The starting design was an antibody Fv set against a WYL domain-containing protein from Aneurinibacillus. All structures and binding outcomes described here were predicted computationally, and none was measured.

Target sequence: MMNLFTYLGRTVEIIYLNGNGELSQRKIRLLSVKDGRIRAYCFKRRATRYFSVKNVLAMRPVNEKQVS

Starting design, numbered sequentially along each chain: VH: QVQLVQSGAEVKKPGSSVKVSCKASGYNILDYSIHWVRQAPGQGLEWIGWISAEEVMTEYNEKFKGKATITADESTNTAYMELSSLRSEDTAVYYCARNSAYTPFAYWGQGTLVTVSS VL: DIQMTQSPSTLSASVGDRVTITCRSSQSLLDSDGDNVLEWYQQKPGKAPKLLIYKASTLQSGVPARFSGSGSGTEFTLTISSLQPDDFATYYCFQTYDFSFTFGQGTKVEVK

Predicted complex (target, then binder):
Amino acid sequence: MMNLFTYLGRTVEIIYLNGNGELSQRKIRLLSVKDGRIRAYCFKRRATRYFSVKNVLAMRPVNEKQVS
Amino acid sequence: QVQLVQSGAEVKKPGSSVKVSCKASGYNILDYSIHWVRQAPGQGLEWIGWISAEEVMTEYNEKFKGKATITADESTNTAYMELSSLRSEDTAVYYCARNSAYTPFAYWGQGTLVTVSS
Amino acid sequence: DIQMTQSPSTLSASVGDRVTITCRSSQSLLDSDGDNVLEWYQQKPGKAPKLLIYKASTLQSGVPARFSGSGSGTEFTLTISSLQPDDFATYYCFQTYDFSFTFGQGTKVEVK
């Protein structure tokens, strides 16, 4: 859908579908993207976590004139 | 307070399998990834793979695909690594480790010796 | 996979020596935050590895100040400014930039 490389280093909110079919909303900072994988800093967990690109159902940047 | 306690040493015959456990305490296993690392006698460290339990996602070193299977059980706060079709070359100490904010190996289990011999 | 090459493989040293270990990666480890995703571990026989340095140059809490890390991109150095008896061990660099992580082959620091 979108070029994830343009969001490297940026904080985004995603809707993520895990391998058990559970949805979650996550605030993450994109650190690298390769071979359908995302390495990101997860603000909730305060740790690096990994995501599959195909399981990101929605993504939007944070801190770009976001409506509160 | 964070501890990773591994299952005890195993002696196995070639062709069998082994499942090593890594019980986490002081945190919830969903919160951080668990990594597995091996060290054969007199050899260096080799990363085997990781599991990110909340995302239900694993990654493996290509060398260990088909050999190792990494899983987690949220209800017991325990990660597992199963090694199949054991050979003498699989004799090693196997470690589990947990990441911190910016590093994958801030906390280590004590290691599990798996010996494969006839 | 990102290849990690350490040198030397073995190093003989005396207490008080300045020890320098290098690590080279087959590609840059610099991420979009400007951090080098490179770690140094110490391991003694029969023990689990111990984290010394992360982000190439950040000293882990509780690690003596005689340890330091430097470098960026593809070339990295671990330095022990004045070797102590407790420092005879094997040292590994490790990258977590990629999704398939890799250790260097290790550098054994032994008594001269």
């Amino acid at each position: 859908m979108m070029n994830l490389f343009t969001y490297l280093g940026r904080t985004v909110e995603i809707i993520y579908l895990n391998g058990n079919g559970e949805l979650s909303q996550r605030k993450i900072r994109l650190l690298s993207v390769k071979d359908g994988r995302i390495r990101a800093y997860c603000f909730k967990r305060r740790a690096t976590r990994y995501f599959s690109v195909k399981n990101v159902l929605a993504m939007r940047p944070v801190n770009e004139k976001q409506v509160s | 307070q964070v501890q990773l306690v591994q299952s005890g040493a195993e002696v196995k015959k070639p062709g069998s399998s082994v499942k090593v456990s890594c019980k986490a305490s002081g945190y919830n296993i969903l919160d951080y990834s668990i990594h597995w690392v091996r060290q054969a006698p007199g050899q260096g460290l080799e990363w085997i793979g990781w599991i990110s339990a909340e995302e239900v996602m694993t990654e493996y070193n290509e060398k260990f695909k088909g050999k190792a299977t990494i899983t987690a059980d949220e209800s017991t706060n325990t990660a597992y690594m199963e090694l199949s079709s054991l050979r003498s070359e699989d004799t090693a100490v196997y470690y589990c480790a947990r990441n911190s904010a910016y590093t994958p190996f801030a906390y280590w289990g004590q290691g599990t010796l798996v010996t494969v011999s006839s | 996979d990102i290849q990690m090459t350490q040198s030397p493989s073995t190093l003989s040293a005396s207490v008080g020596d300045r020890v320098t270990i290098t690590c080279r990666s087959s590609q840059s480890l610099l991420d979009s935050d400007g951090d080098n995703v490179l770690e140094w571990y110490q391991q003694k026989p029969g023990k689990a590895p111990k984290l010394l340095i992360y982000k190439a140059s950040t000293l882990q809490s509780g690690v003596p100040a005689r340890f330091s890390g430097s470098g960026s991109g593809t070339e990295f150095t671990l330095t022990i400014s004045s070797l102590q008896p407790d420092d005879f061990a094997t040292y590994y660099c490790f990258q977590t930039y990629d999704f398939s992580f890799t250790f260097g082959q290790g550098t054994k620091v032994e008594v001269k």

The Fv lay across a surface made mostly of strands and rich in basic residues. Heavy-chain carboxylates met target R26, R37, R45 and R49, while light-chain carboxylates met target R29, K34 and R39. Between these groups, heavy-chain W50 and M57 and light-chain F99 and F101 gathered around target Y50.

## Light-chain D98F

Light-chain D98, in CDR-L3, formed a salt bridge with target K34. The predicted effect of D98F on binding, judged against the starting design, was an improvement. The phenylalanine rested against target V33, K34 and R37, and light-chain T96 gained a backbone hydrogen bond to target Y50, although a few other contacts lapsed. Lysine and arginine have long hydrocarbon stems, and covering these and the valine probably outweighed an exposed ion pair. This variant became the reference.

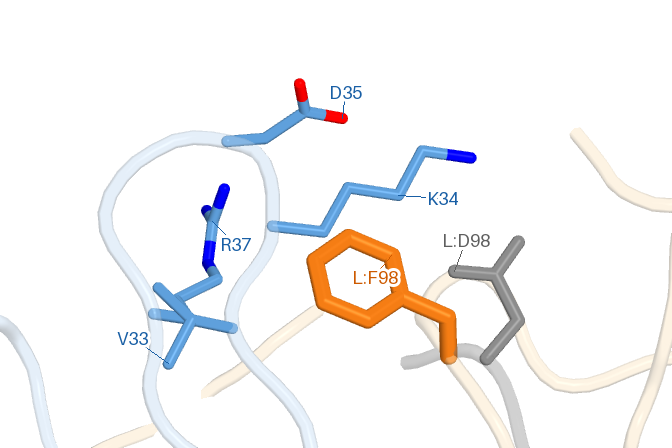
Light-chain D98F beside target V33, K34, D35 and R37, with the old side chain gray, the new one orange and target residues blue. In every panel, a dashed line is a polar contact in that particular model; the discussion ignores those that don't recur across predictions.

## Heavy-chain S52D

Heavy-chain S52, in CDR-H2, made only glancing contact with target R49 in the reference. When S52D was evaluated, it was predicted to help binding. The aspartate formed a salt bridge with R49, apparently supplying a complementary charge at little extra length. The mutation joined light-chain D98F in the reference.

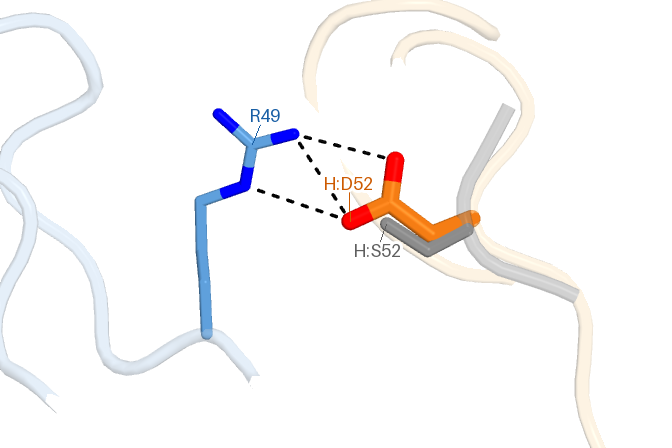
Heavy-chain S52D beside target R49.

## Heavy-chain V56H

Heavy-chain V56 lay against the target loop residues G19 and N20. The V56H variant was predicted to bind about as tightly as the reference. Histidine met the same residues, so its ring seemed to add nothing, and valine was retained.

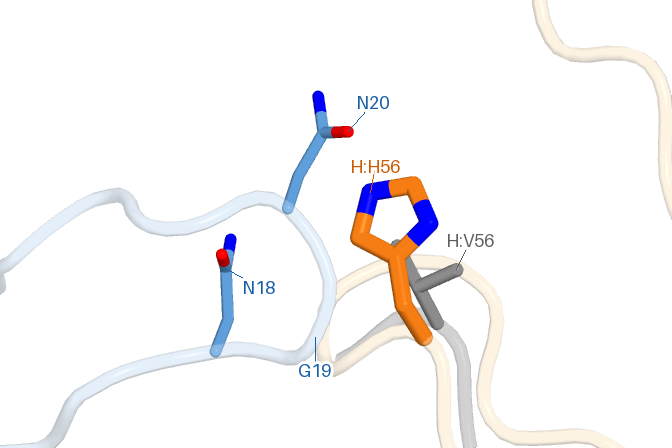
Heavy-chain V56H beside target N18, G19 and N20.

## Light-chain Y97R

Light-chain Y97, in CDR-L3, contacted target S32. Mutation to arginine left predicted affinity level with the reference. The new residue made backbone hydrogen bonds with target S32 and R39 but brought a positive charge close to R39, while heavy-chain contacts rearranged. Gains and penalties may have cancelled, and tyrosine stayed.

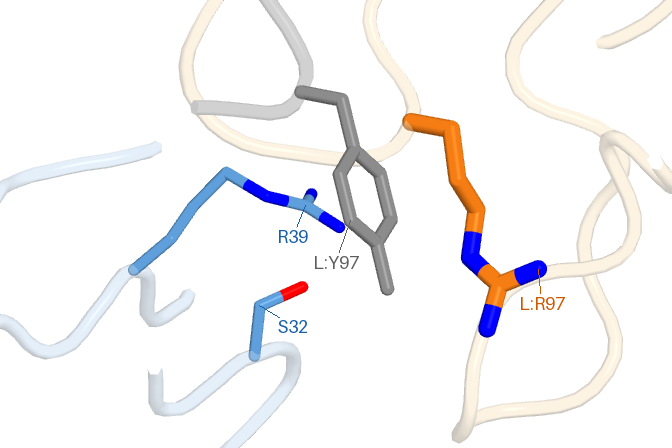
Light-chain Y97R beside target S32 and R39.

## Heavy-chain D31A

Heavy-chain D31, in CDR-H1, formed a salt bridge with target R45. D31A was assessed for its effect on binding, and the computed call was neutral. Alanine still touched R45 without pairing with its charge, suggesting that this salt bridge contributed little. The reference was unchanged.

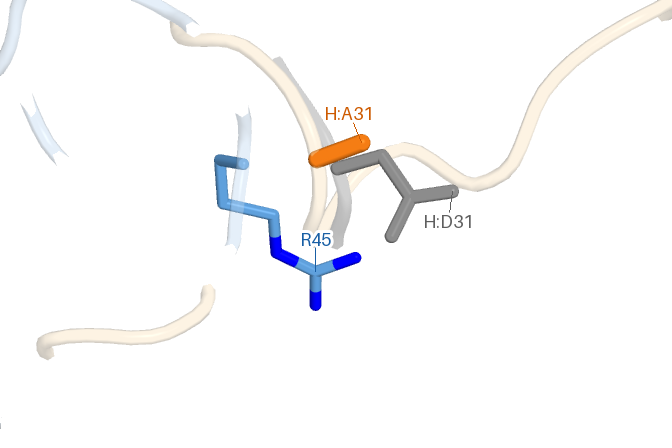
Heavy-chain D31A beside target R45.

## Heavy-chain E55I

Heavy-chain E55, in CDR-H2, formed salt bridges with target R26 and R49, lay against target Y16 and F51, and shared a backbone hydrogen bond with target G19. The expected effect of E55I was stronger binding. Isoleucine gave up the salt bridges but kept the aromatic contacts and the backbone bond. A hydrophobic side chain probably suited those rings better, especially since neighboring heavy-chain E54 could still pair with both arginines. This variant became the reference.

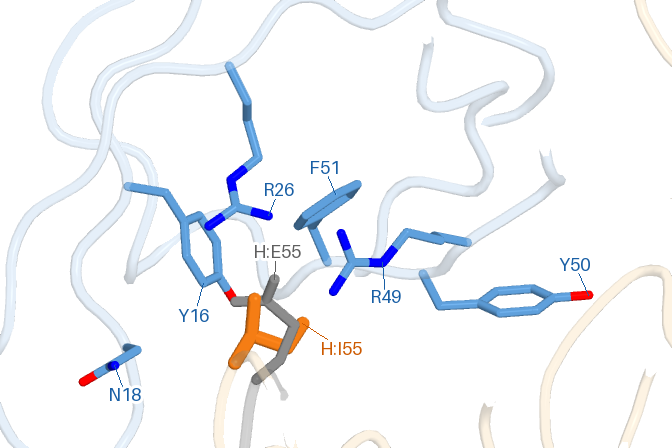
Heavy-chain E55I beside target Y16, N18, R26, R49, Y50 and F51.

## Light-chain F98G

Light-chain F98 now spanned target S32, V33, K34, R37 and R39. Judged against the reference, F98G brought a reduction in predicted binding. Glycine offered only a backbone hydrogen bond to target Y50. Light-chain F99 picked up contacts with target K34, I38 and R39, but these apparently could not replace the missing ring. Phenylalanine was kept.

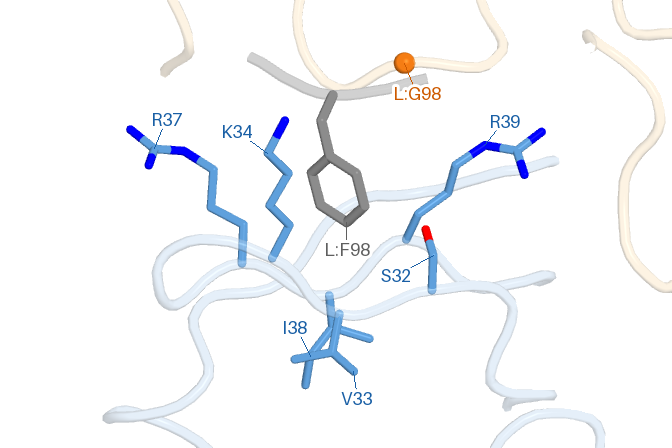
Light-chain F98G beside target S32, V33, K34, R37, I38 and R39.

## Heavy-chain N99Q

Heavy-chain N99, in CDR-H3, had no persistent contact with the target in the reference. In the prediction, N99Q neither helped nor hurt binding. The longer glutamine reached target T48 with a hydrogen bond, which may merely have replaced one to water. The mutation was not carried forward.

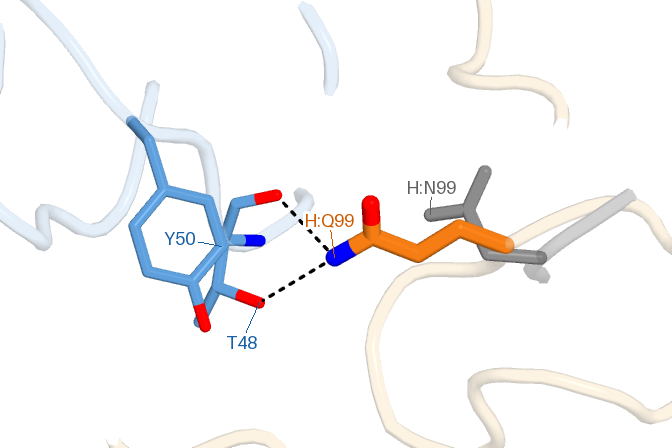
Heavy-chain N99Q beside target T48 and Y50.

## Light-chain F99I

Light-chain F99, in CDR-L3, rested against target R37 and Y50. The F99I variant was predicted to bind far less tightly than the reference. Isoleucine kept the contact with R37 but lost Y50. Hydrophobicity alone seemed insufficient here, where the reach and flat face of a ring probably mattered. Phenylalanine remained.

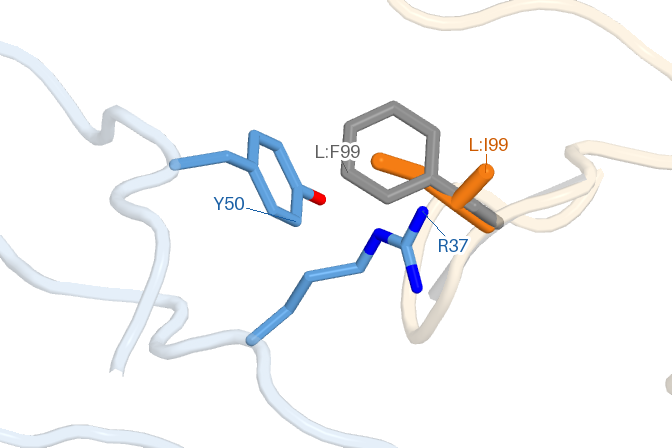
Light-chain F99I beside target R37 and Y50.

## Heavy-chain S33Y

Heavy-chain S33, in CDR-H1, only grazed target R45. Mutation to tyrosine gave a loss of predicted affinity. The ring lay against target R49 and its hydroxyl reached the backbone of target Y50, while light-chain F98 lost contact with target R37. The added contacts did not explain the decline, though the extra bulk may have disturbed the fit. Serine was retained.

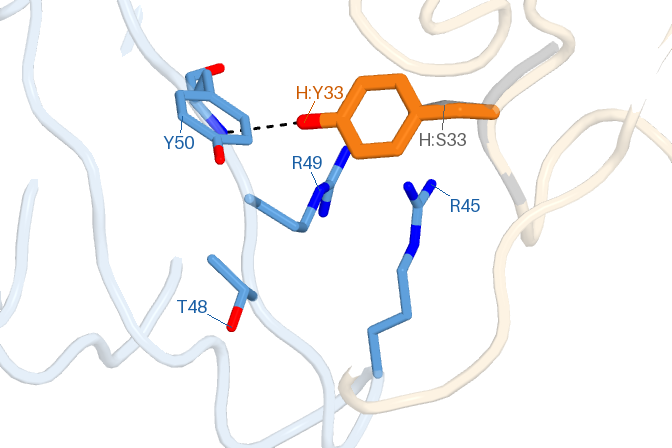
Heavy-chain S33Y beside target R45, T48, R49 and Y50.

## Light-chain D31I

Light-chain D31, in CDR-L1, touched target L31 and formed a salt bridge with target R39. The computed verdict on D31I was unfavorable. Isoleucine hardly reached R39. In addition, light-chain S32 lost hydrogen bonds to the backbone of target L30 and L31, and light-chain D33 lost its salt bridge with target R29. The aspartate probably helped position the whole loop, and it was kept.

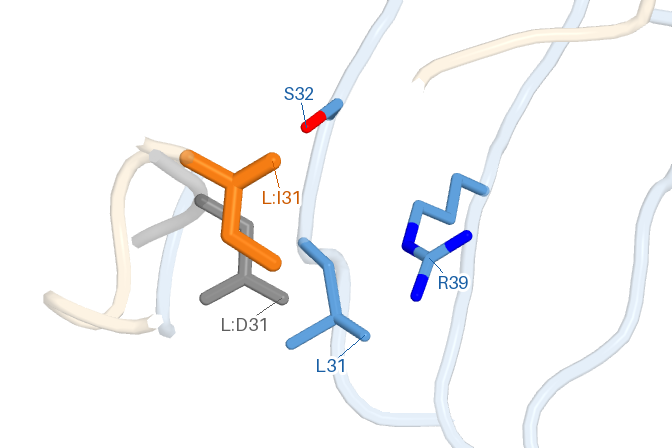
Light-chain D31I beside target L31, S32 and R39.

## Light-chain F98D

F98D restored the original aspartate in place of the light-chain ring that covered target S32, V33, K34, R37 and R39. Binding was expected to become much weaker. The salt bridge with K34 returned, but the broader coverage vanished. Aspartate and glycine both fell short of phenylalanine, suggesting that this site rewarded a large nonpolar surface more than a matching charge. The reference stood.

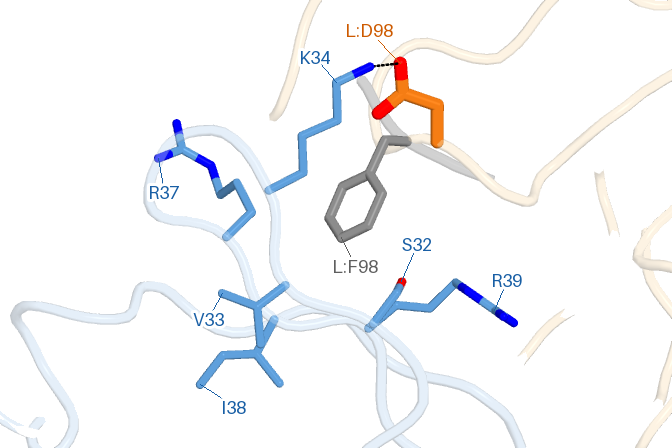
Light-chain F98D beside target S32, V33, K34, R37, I38 and R39.

## Heavy-chain D52E

In the current reference, heavy-chain D52 formed salt bridges with both target R45 and R49. The modelled effect of D52E was a large reduction in binding. Glutamate paired only with R49, and across the interface light-chain F98 lost target V33 and R37 while light-chain F99 lost target Y50. Since the charge was unchanged, the extra methylene probably misplaced the carboxylate and shifted the Fv. Aspartate stayed.

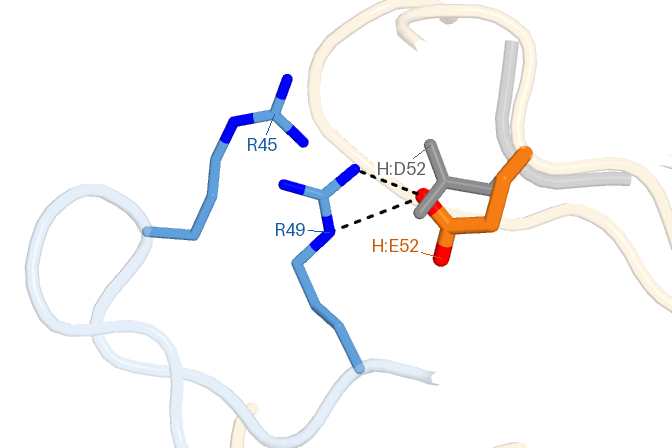
Heavy-chain D52E beside target R45 and R49.

## Heavy-chain Y32I

Heavy-chain Y32, in CDR-H1, just brushed target R45. Y32I was predicted neither to aid nor to impair binding. Isoleucine made no lasting target contact, consistent with a position at the margin of the interface. The mutation was not adopted.

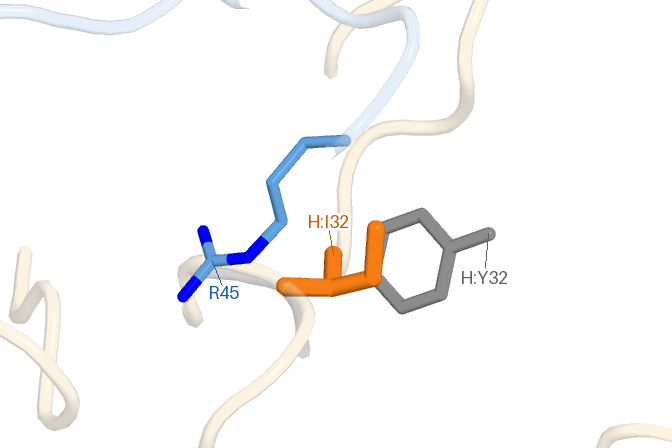
Heavy-chain Y32I beside target R45.

## Light-chain S32T

Light-chain S32, in CDR-L1, hydrogen-bonded to the backbone of target G9, L30 and L31. The S32T variant was predicted to bind about as well as the reference. Threonine lost the bond to G9 but still bonded to L30 and L31, so the shared hydroxyl probably preserved what mattered most. Serine was left in place.

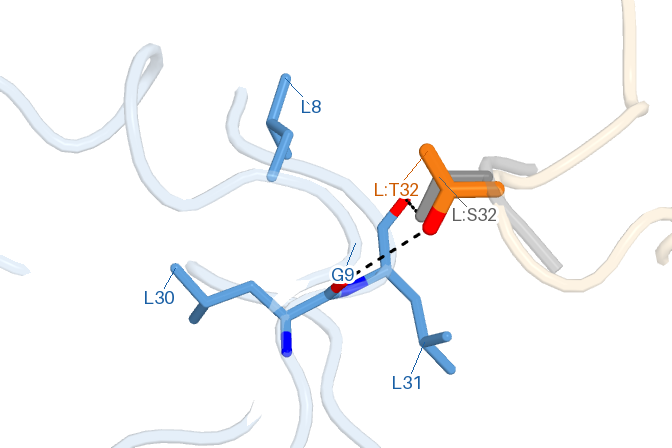
Light-chain S32T beside target L8, G9, L30 and L31.

## Light-chain V37I

Light-chain V37, in CDR-L1, lay against target R39. With V37I, predicted affinity fell. Isoleucine still touched R39, but light-chain S32 lost hydrogen bonds to the backbone of target L30 and L31, and light-chain F98 lost contact with target S32. The added methyl group may have nudged the neighboring loops out of position. Valine was kept.

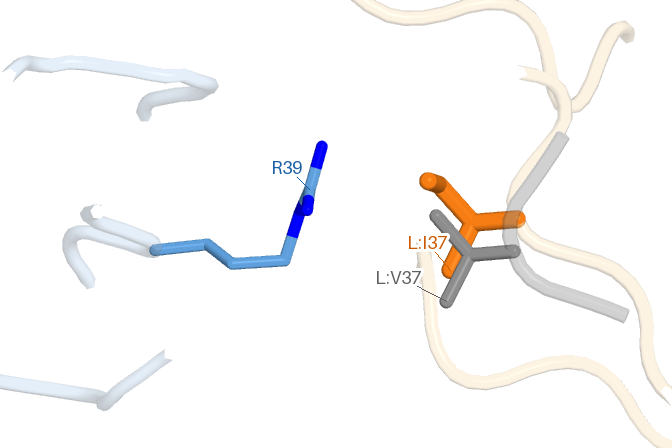
Light-chain V37I beside target R39.

## The design and its interface

The best design combined light-chain D98F with heavy-chain S52D and E55I. Its interface was modelled with confidence, and it was predicted to bind far better than the starting design.

Final design: VH: QVQLVQSGAEVKKPGSSVKVSCKASGYNILDYSIHWVRQAPGQGLEWIGWIDAEIVMTEYNEKFKGKATITADESTNTAYMELSSLRSEDTAVYYCARNSAYTPFAYWGQGTLVTVSS VL: DIQMTQSPSTLSASVGDRVTITCRSSQSLLDSDGDNVLEWYQQKPGKAPKLLIYKASTLQSGVPARFSGSGSGTEFTLTISSLQPDDFATYYCFQTYFFSFTFGQGTKVEVK

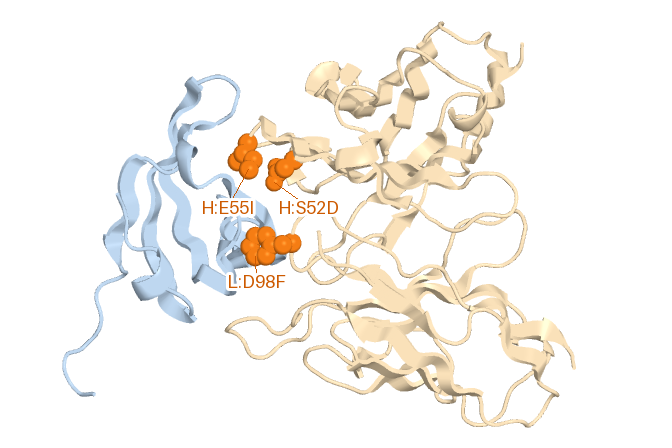
The whole final complex, with the target pale blue, the binder pale orange and the side chains that differ from the start shown as orange spheres.

Although the target surface was basic, the predictions favored nonpolar side chains at several key sites: an aromatic ring at light-chain 98 over target V33 and the stems of K34 and R37, another at light-chain 99 against target Y50, and isoleucine at heavy-chain 55 against target Y16 and F51. They favored negative charge where it fitted precisely, with aspartate at heavy-chain 52 for target R45 and R49 and at light-chain 31 for target R39. Either serine or threonine served at light-chain 32, facing the target backbone. Heavy-chain 31, 32, 56 and 99 and light-chain 97 tolerated the mutations tried without predicted benefit.

The predictions argued against removing either CDR-L3 ring at 98 or 99, replacing light-chain D31 with a hydrophobic residue, lengthening heavy-chain D52, or adding bulk at heavy-chain 33 or light-chain 37.